# Reading side-chain swaps in a nanobody against a putative pre-16S rRNA nuclease

The starting design is a 123-residue nanobody that sits against a helix and neighbouring loops of a putative bacterial pre-16S rRNA nuclease.

Target sequence: MRFLAIDVGEKRIGLAITDPTNTIALEHSVVSPDQFKEKLQELFETEGVGAIVVGRPRNLNGDLGPQSKKIEDFIKKEVVGINIEIIWEDESLTSKMAEDELKRKGYSGKEIKEKVDVVAARIILESYLRRI

Starting nanobody: QVQLQESGGGLVQAGGSLRLSCAASGQTFGIFTMGWFRQAPGKEREFVALIRLLVGKTYYADSVQGRFTISRDNAETTVYLQMNSLKPEDTAVYYCAAGAGKASRRQSAYDYWGQGTQVTVSS

Backbone model:
Amino acid sequence: MRFLAIDVGEKRIGLAITDPTNTIALEHSVVSPDQFKEKLQELFETEGVGAIVVGRPRNLNGDLGPQSKKIEDFIKKEVVGINIEIIWEDESLTSKMAEDELKRKGYSGKEIKEKVDVVAARIILESYLRRI
Amino acid sequence: QVQLQESGGGLVQAGGSLRLSCAASGQTFGIFTMGWFRQAPGKEREFVALIRLLVGKTYYADSVQGRFTISRDNAETTVYLQMNSLKPEDTAVYYCAAGAGKASRRQSAYDYWGQGTQVTVSS
């Protein structure tokens, strides 16, 4: 059963998935919130997803802020009606790390805006894989 | 180890209604599609209805479209088949099916099956 990482944004949601052996995090796609539920159903049907790994920002003092609550509420609402494990992966700098990686690779500002969400999702998934 | 238990079958007069239930228990993890099939004596098991559990989209065999409605309980892994305007040709054993794979009208796409419940429609 593979892991699917999710980077939730207001306009775009980044998706990354493990390879079949759960060794490598692979960038997958970016979808809008309106497309998210259908994309999840497709991935569950075709890729054998066993758990979703969702990025959750914490404040500098370690508390969950309003953004983390919005992400939790959104995800729980979107997966209501099925039994799937939700793994919260605490993050603080994932979007910045994704942006910096894309800058180092020579991507333009426009390309970075298009790609940053899927790269952030991969970084979330890599962080989870290192913890387990 | 998913167990499916159908209920609600019985004898009903033509034109009547019946509601079947299918409760999934055990390790229901990884079930994303559930459906109903039926088998009349001497015939092959045929597709009746399915629901893609997350998105809530439903699909029906032509023979039951407009008369049968598949639905689900959002809080539990339970599906229902509301059967209205029943006809003698609806007489069959009705089976609940569940699977993790792509939603399909083919019975081979489903990993788990109930024992079946008899529906008999008298003229």
């Amino acid at each position: 059963m593979r892991f699917l990482a999710i980077d939730v944004g207001e306009k775009r949601i980044g998706l990354a998935i493990t390879d079949p052996t759960n060794t490598i995090a692979l960038e997958h796609s970016v979808v809008s919130p309106d497309q998210f539920k259908e994309k999840l159903q497709e991935l569950f049907e075709t890729e054998g997803v066993g758990a979703i790994v969702v990025g959750r920002p914490r404040n500098l003092n370690g508390d969950l802020g309003p953004q983390s609550k919005k992400i939790e509420d959104f995800i729980k609402k979107e997966v209501v009606g099925i039994n799937i494990e939700i793994i919260w992966e605490d993050e603080s700098l994932t979007s910045k790390m994704a942006e910096d990686e894309l800058k180092r690779k020579g991507y333009s500002g426009k390309e970075i805006k298009e790609k940053v969400d899927v790269v952030a999702a991969r970084i979330i998934l890599e962080s989870y894989l290192r913890r387990i | 180890q998913v167990q499916l238990q159908e209920s609600g079958g019985g004898l009903v007069q033509a034109g009547g209604s019946l509601r079947l239930s299918c409760a999934a228990s055990g390790q229901t993890f990884g079930i994303f599609t559930m459906g109903w099939f039926r088998q009349a004596p001497g015939k092959e098991r045929e597709f009746v209805a399915l629901i893609r559990l997350l998105v809530g989209k439903t699909y029906y065999a032509d023979s039951v479209q407009g008369r049968f409605t598949i639905s689900r309980d959002n809080a539990e892994t339970t599906v229902y088949l509301q059967m209205n305007s029943l006809k003698p040709e609806d007489t069959a054993v009705y089976y609940c099916a569940a699977g993790a794979g792509k939603a399909s009208r083919r019975q081979s796409a489903y990993d788990y099956w109930g024992q079946g419940t008899q529906v008999t429609v008298s003229s």

Numbering runs sequentially along each chain rather than by an antibody scheme. The nanobody's CDR1 lies along the target's Phe44, Gly50 and Ile82 to Ile84. Its CDR2 covers the helix around target Gln41, with Leu54 in a largely hydrophobic patch and Arg52 and Lys57 paired with glutamates.

All structures and outcomes here are computed predictions, untested by experiment. Each mutant carries two swaps in the nanobody and is compared with the template, the best design so far.

## 1. T28I+V55D

In CDR1, Thr28 hydrogen-bonds to target Asn83. In CDR2, Val55 rests on target Lys37, Glu38 and Gln41. What happens when they become isoleucine and aspartate?

Predicted affinity falls sharply, and the model cannot place the mutant reliably. Isoleucine lacks threonine's hydroxyl, and aspartate probably brings an unwelcome negative charge near Glu38.

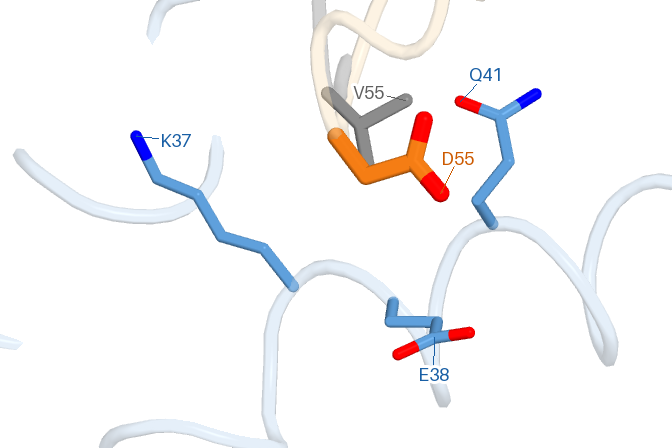
V55D beside target Lys37, Glu38 and Gln41, with the old side chain gray, the new one orange and target residues blue. Throughout, dashed lines are the polar contacts of just the one model drawn; a bond that most other predictions lack is treated as absent in the text.

## 2. T28R+L54R

Thr28 bonds to target Asn83, while Leu54 nestles among target Lys37, Leu40, Gln41, Phe44, Val79 and Ile82. How does arginine fare at both positions?

The mutant ranks far lower, with no dependable binding geometry. Burying a charge in Leu54's greasy site is the likelier problem, though the swap at 28 may contribute.

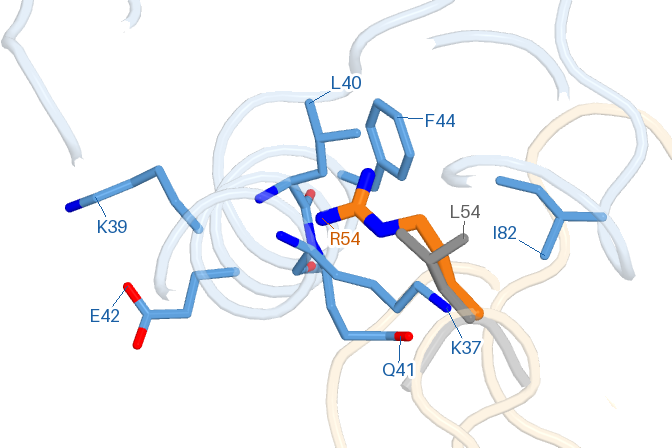
L54R laid onto the template's pose, near target Lys37, Leu40, Phe44 and Ile82.

## 3. F29S+R52H

Phe29 in CDR1 lies against target Gly50 and Ile84, and Arg52 forms salt bridges with target Glu38 and Glu45. What do serine and histidine do here?

Predicted binding is much weaker, and the placement becomes uncertain. Histidine is shorter than arginine and mostly neutral, so it probably cannot hold both glutamates. Serine also gives up the ring's packing.

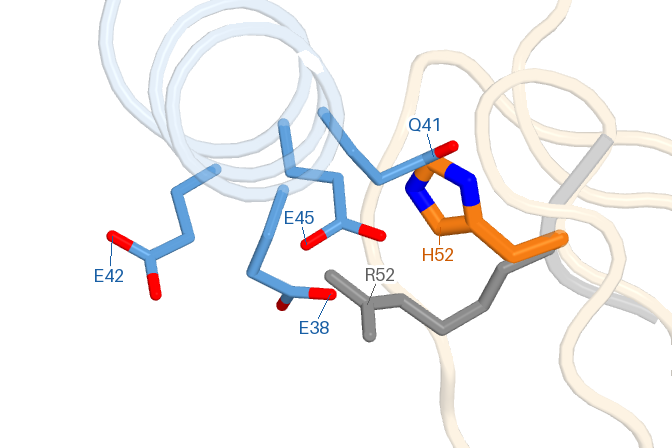
R52H laid onto the template's pose, near target Glu38, Gln41 and Glu45.

## 4. F29S+L53A

Phe29 covers target Gly50 and Ile84, whereas Leu53 in CDR2 only grazes target Gln41, Gly81 and Ile82. What follows from shrinking both?

The mutant ranks worse. Ser29 just brushes target Asn83, and Ala53 makes little contact. Framework Arg72 gains a hydrogen bond to the target's Gly81 backbone, but Lys57 loses its salt bridge. Reduced packing may explain the decline. A pose survives with Ser29, which points to R52H as the main trouble in mutant 3.

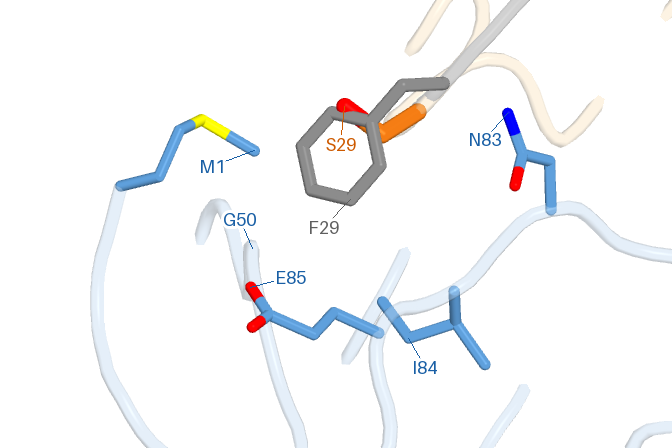
F29S beside target Gly50, Asn83 and Ile84.

## 5. F29I+L54N

Phe29 touches target Gly50 and Ile84, and Leu54 fills the patch by target Phe44. How do isoleucine and asparagine compare?

The modelled interaction gets far weaker, leaving no trustworthy pose. Asparagine is near leucine's size, but its polar amide probably suits the hydrophobic surroundings poorly. The share due to Ile29 is unknown.

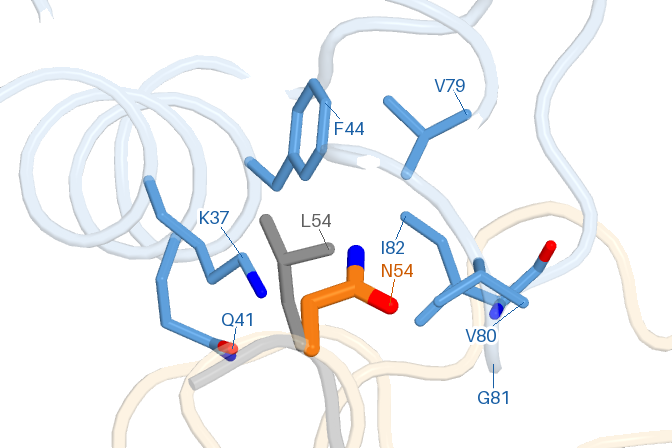
L54N laid onto the template's pose, near target Phe44, Val79 and Ile82.

## 6. G30Y+L54Y

Gly30 in CDR1 skims target Asn83, while Leu54 sits between the target's helix and Ile82. What is the effect of two tyrosines?

This mutant ranks far lower and has no settled position on the target. A rigid ring may be too bulky for leucine's site, and tyrosine at 30 could crowd the neighbouring target loop.

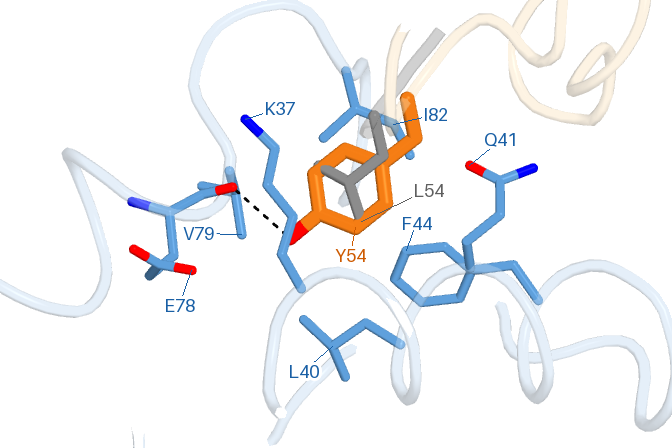
L54Y among target Leu40, Phe44, Val79 and Ile82.

## 7. G30R+L54M

Gly30 lies lightly against target Asn83, and Leu54 contacts target Leu40, Phe44 and their neighbours. What about arginine and methionine?

Predicted affinity falls. Met54 keeps all of leucine's partners, suggesting that a flexible hydrophobic chain fits. Arg30 reaches target Met1, but Phe29 leaves target Ile84 and Lys57 loses target Glu38. A displaced CDR1 may be the cost.

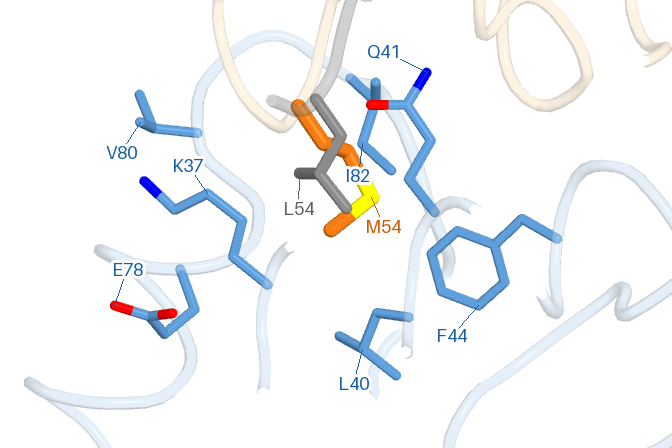
L54M among target Lys37, Leu40, Phe44 and Ile82.

## 8. F29N+F32A

Phe29 rests on target Gly50 and Ile84. Phe32, also in CDR1, packs against target Phe44 and Ile82 and makes a backbone hydrogen bond with Gln41. What happens when both rings go?

The mutant ranks higher and becomes the template. Asn29 makes only light contacts, while Ala32 keeps target Gln41 and Phe44. Gly30 gains a backbone-to-backbone hydrogen bond with target Asn83, and Arg72 settles against target Gly81. Less bulk may let CDR1 lie closer, outweighing the loss of Leu54's contact with Phe44 and of Lys57's salt bridge. Neither swap can be credited alone.

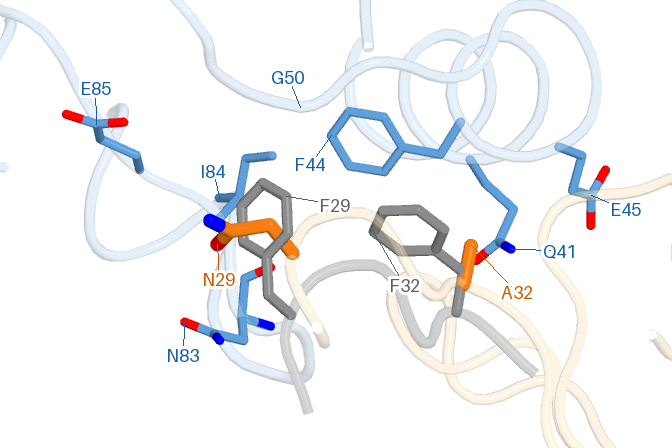
F29N+F32A beside target Gln41, Phe44, Gly50 and Asn83.

## 9. N29R+L53Y

Asn29 brushes target Met1, Gly50 and Asn83 to Glu85, and Leu53 grazes target Gln41, Gly81 and Ile82. How do arginine and tyrosine perform?

Predicted binding is far weaker. Yet Arg29 forms a salt bridge with target Glu85, and Tyr53 packs against target Ile82 and makes a backbone hydrogen bond with Gln41. Only the nanobody's Asn74 loses a contact, with target Val80, so the contacts do not explain a drop this large.

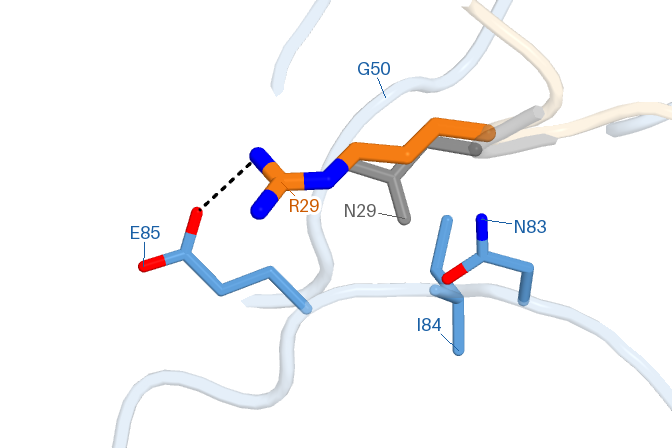
N29R beside target Asn83, Ile84 and Glu85.

## 10. A32Y+R52N

Ala32 meets target Gln41 and Phe44, and Arg52 spans target Glu38 and Glu45. Where do tyrosine and asparagine leave the design?

It ranks far worse, without a convincing pose. Neutral asparagine cannot make the salt bridges, a likely cause. Tyrosine may also crowd CDR1, although the starting design accommodates phenylalanine there.

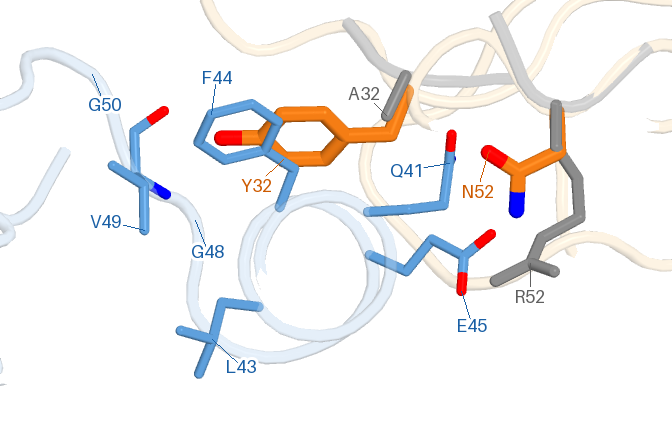
A32Y+R52N laid onto the template's pose, near target Gln41, Phe44 and Glu45.

## 11. G30P+K102R

Gly30 and CDR3's Lys102 make backbone-to-backbone hydrogen bonds with target Asn83 and Glu45, respectively. What changes with proline and arginine?

The modelled interaction gets weaker. Both bonds disappear: Pro30 leans on target Ile84, and Arg102 only skims target Glu45 and Thr46. Thr28 also loses Asn83, and packing shifts around Asn29, Ala32 and Leu54. Proline has no backbone NH and restricts the loop, which may disturb its pairing with the target.

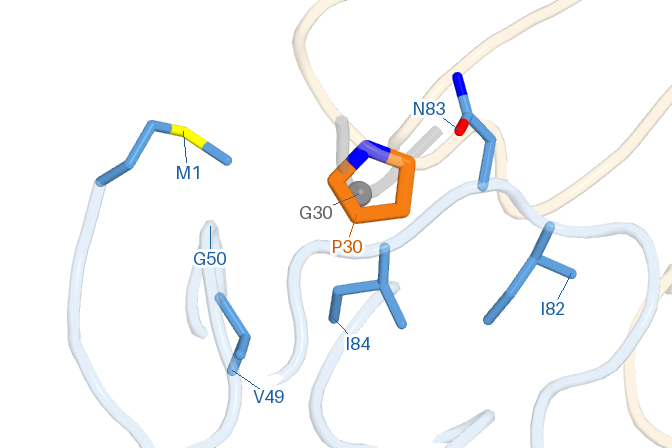
G30P beside target Ile82, Asn83 and Ile84.

## 12. T33A+G101D

Thr33 in CDR1 lightly touches target Gln41 and Glu45, and Gly101 in CDR3 also lies near Glu45. What comes of alanine and aspartate?

Predicted affinity drops steeply, and no reliable complex emerges. Asp101 probably repels Glu45, while alanine removes a hydroxyl that could bond to it.

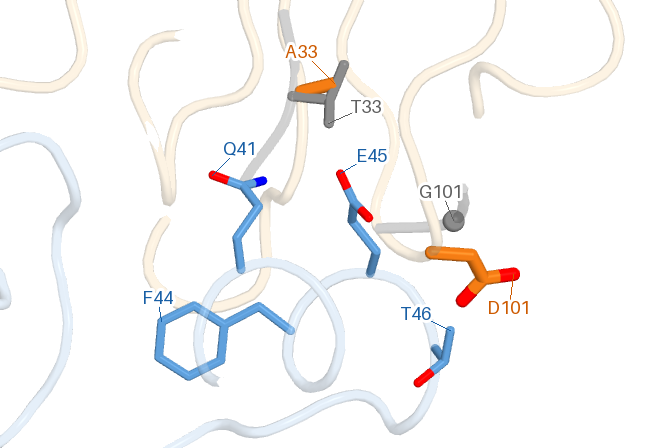
T33A+G101D laid onto the template's pose, near target Gln41, Glu45 and Thr46.

## 13. T33S+L54F

Thr33 grazes target Gln41 and Glu45, and Leu54 contacts target Leu40, Val79, Ile82 and nearby residues. How do serine and phenylalanine rank?

They rank far lower, with the pose in doubt. Serine keeps the hydroxyl, so suspicion falls mainly on Phe54. As with tyrosine, the site may lack room for a ring.

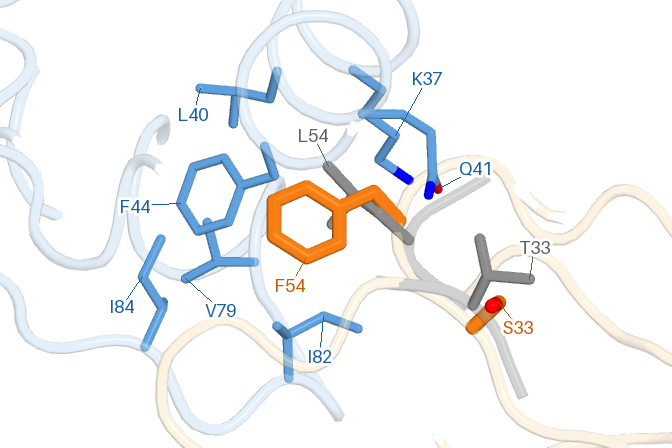
T33S+L54F near target Leu40, Gln41, Phe44 and Ile82.

## 14. G56D+K57R

In the template, neither Gly56 nor Lys57 of CDR2 holds a steady contact with the target. What do aspartate and arginine bring?

Predicted binding is stronger, and this mutant takes over as the template. Asp56 stays clear of the target, and Arg57 just reaches target Glu38. Thr33 gains a hydrogen bond to target Glu45, and Leu54 regains target Phe44. The benefit may be indirect, through a better-seated CDR2.

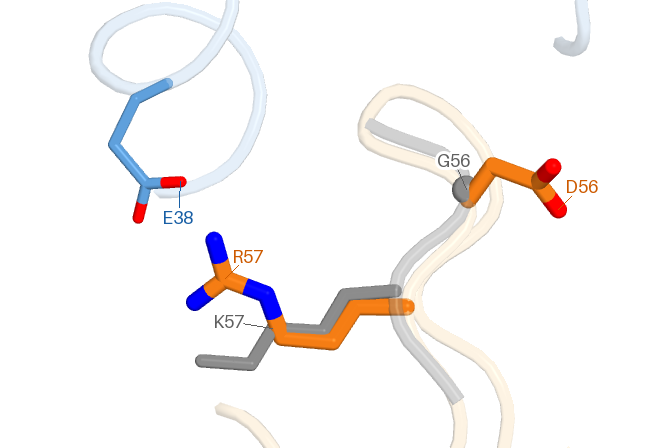
G56D+K57R near target Glu38.

## 15. T33R+G99L

Thr33 now hydrogen-bonds to target Glu45, while Gly99 in CDR3 has no lasting target contact. What happens with arginine and leucine?

Predicted affinity rises, and both swaps enter the template. Arg33 forms a salt bridge with Glu45, and Leu99 packs against the same residue. Gly101 gains a backbone-to-backbone hydrogen bond with target Gly48, though Val55 slips off target Glu38. Charge pairing and added packing plausibly work together.

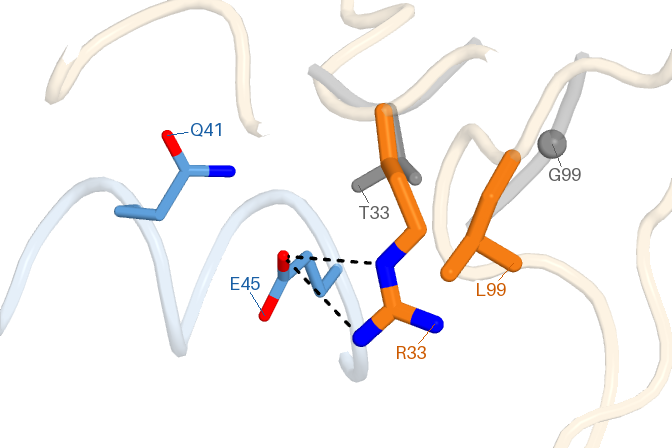
T33R+G99L beside target Gln41 and Glu45.

## 16. R52S+L99I

Arg52 bridges target Glu38 and Glu45 and lies against Gln41, while Leu99 presses on Glu45. How do serine and isoleucine fare?

The mutant ranks far worse and cannot be docked with confidence. Serine lacks arginine's reach and charge, and Arg33 apparently cannot compensate. Isoleucine's different branching may add to the loss.

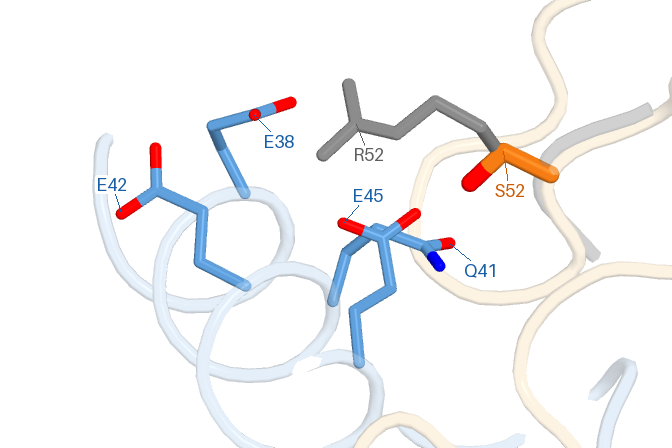
R52S laid onto the template's pose, near target Glu38, Gln41 and Glu45.

## What this target wants from a binder

The best design is mutant 15, carrying F29N+F32A+T33R+G56D+K57R+G99L. It ranks far above the start, and its interface is predicted with confidence.

Final nanobody: QVQLQESGGGLVQAGGSLRLSCAASGQTNGIARMGWFRQAPGKEREFVALIRLLVDRTYYADSVQGRFTISRDNAETTVYLQMNSLKPEDTAVYYCAALAGKASRRQSAYDYWGQGTQVTVSS

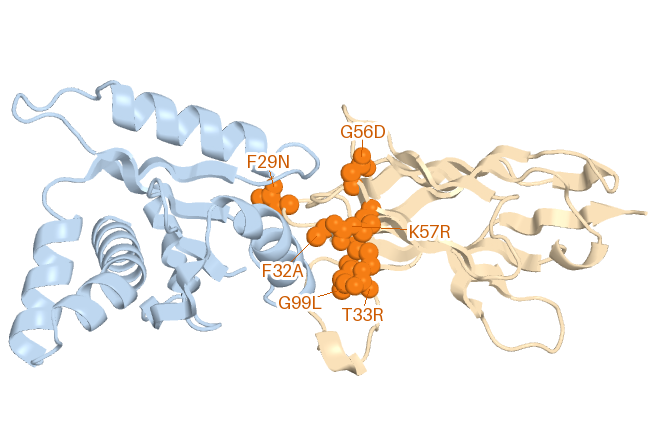
The final complex, with the target pale blue, the binder pale orange and side chains that differ from the start as orange spheres.

Because the swaps come in pairs, preferences at single positions are inferences.

The predictions favor positive charge facing the target's acidic helix. The nanobody's Arg52 bridges Glu38 and Glu45, and every mutant replacing it loses its pose. In the final model, Arg57 also pairs with Glu38 and Arg33 with Glu45, against which Leu99 packs.

They favor leucine at 54, in the target patch lined by Leu40, Phe44, Val79 and Ile82. Methionine keeps those contacts in a lower-ranking mutant, whereas charged, polar and aromatic replacements all accompany steep falls. Next door, Val55 covers target Lys37 and Gln41.

They also favor a compact CDR1, with small Ala32 against target Phe44 and with Thr28, Asn29 and Gly30 all hydrogen-bonding to target Asn83. Around the rim, Asn29, Arg72 and Gly101 bond to the target backbone at Gly50, Gly81 and Gly48, and Arg105 rests on target Thr46.

On this evidence, avoid aspartate at 55 or 101, close to the target's glutamates, although it is accepted at 56, off the interface. Avoid replacing Arg52, putting rings or polar groups at 54, or trading Gly30 for a bulky or rigid residue.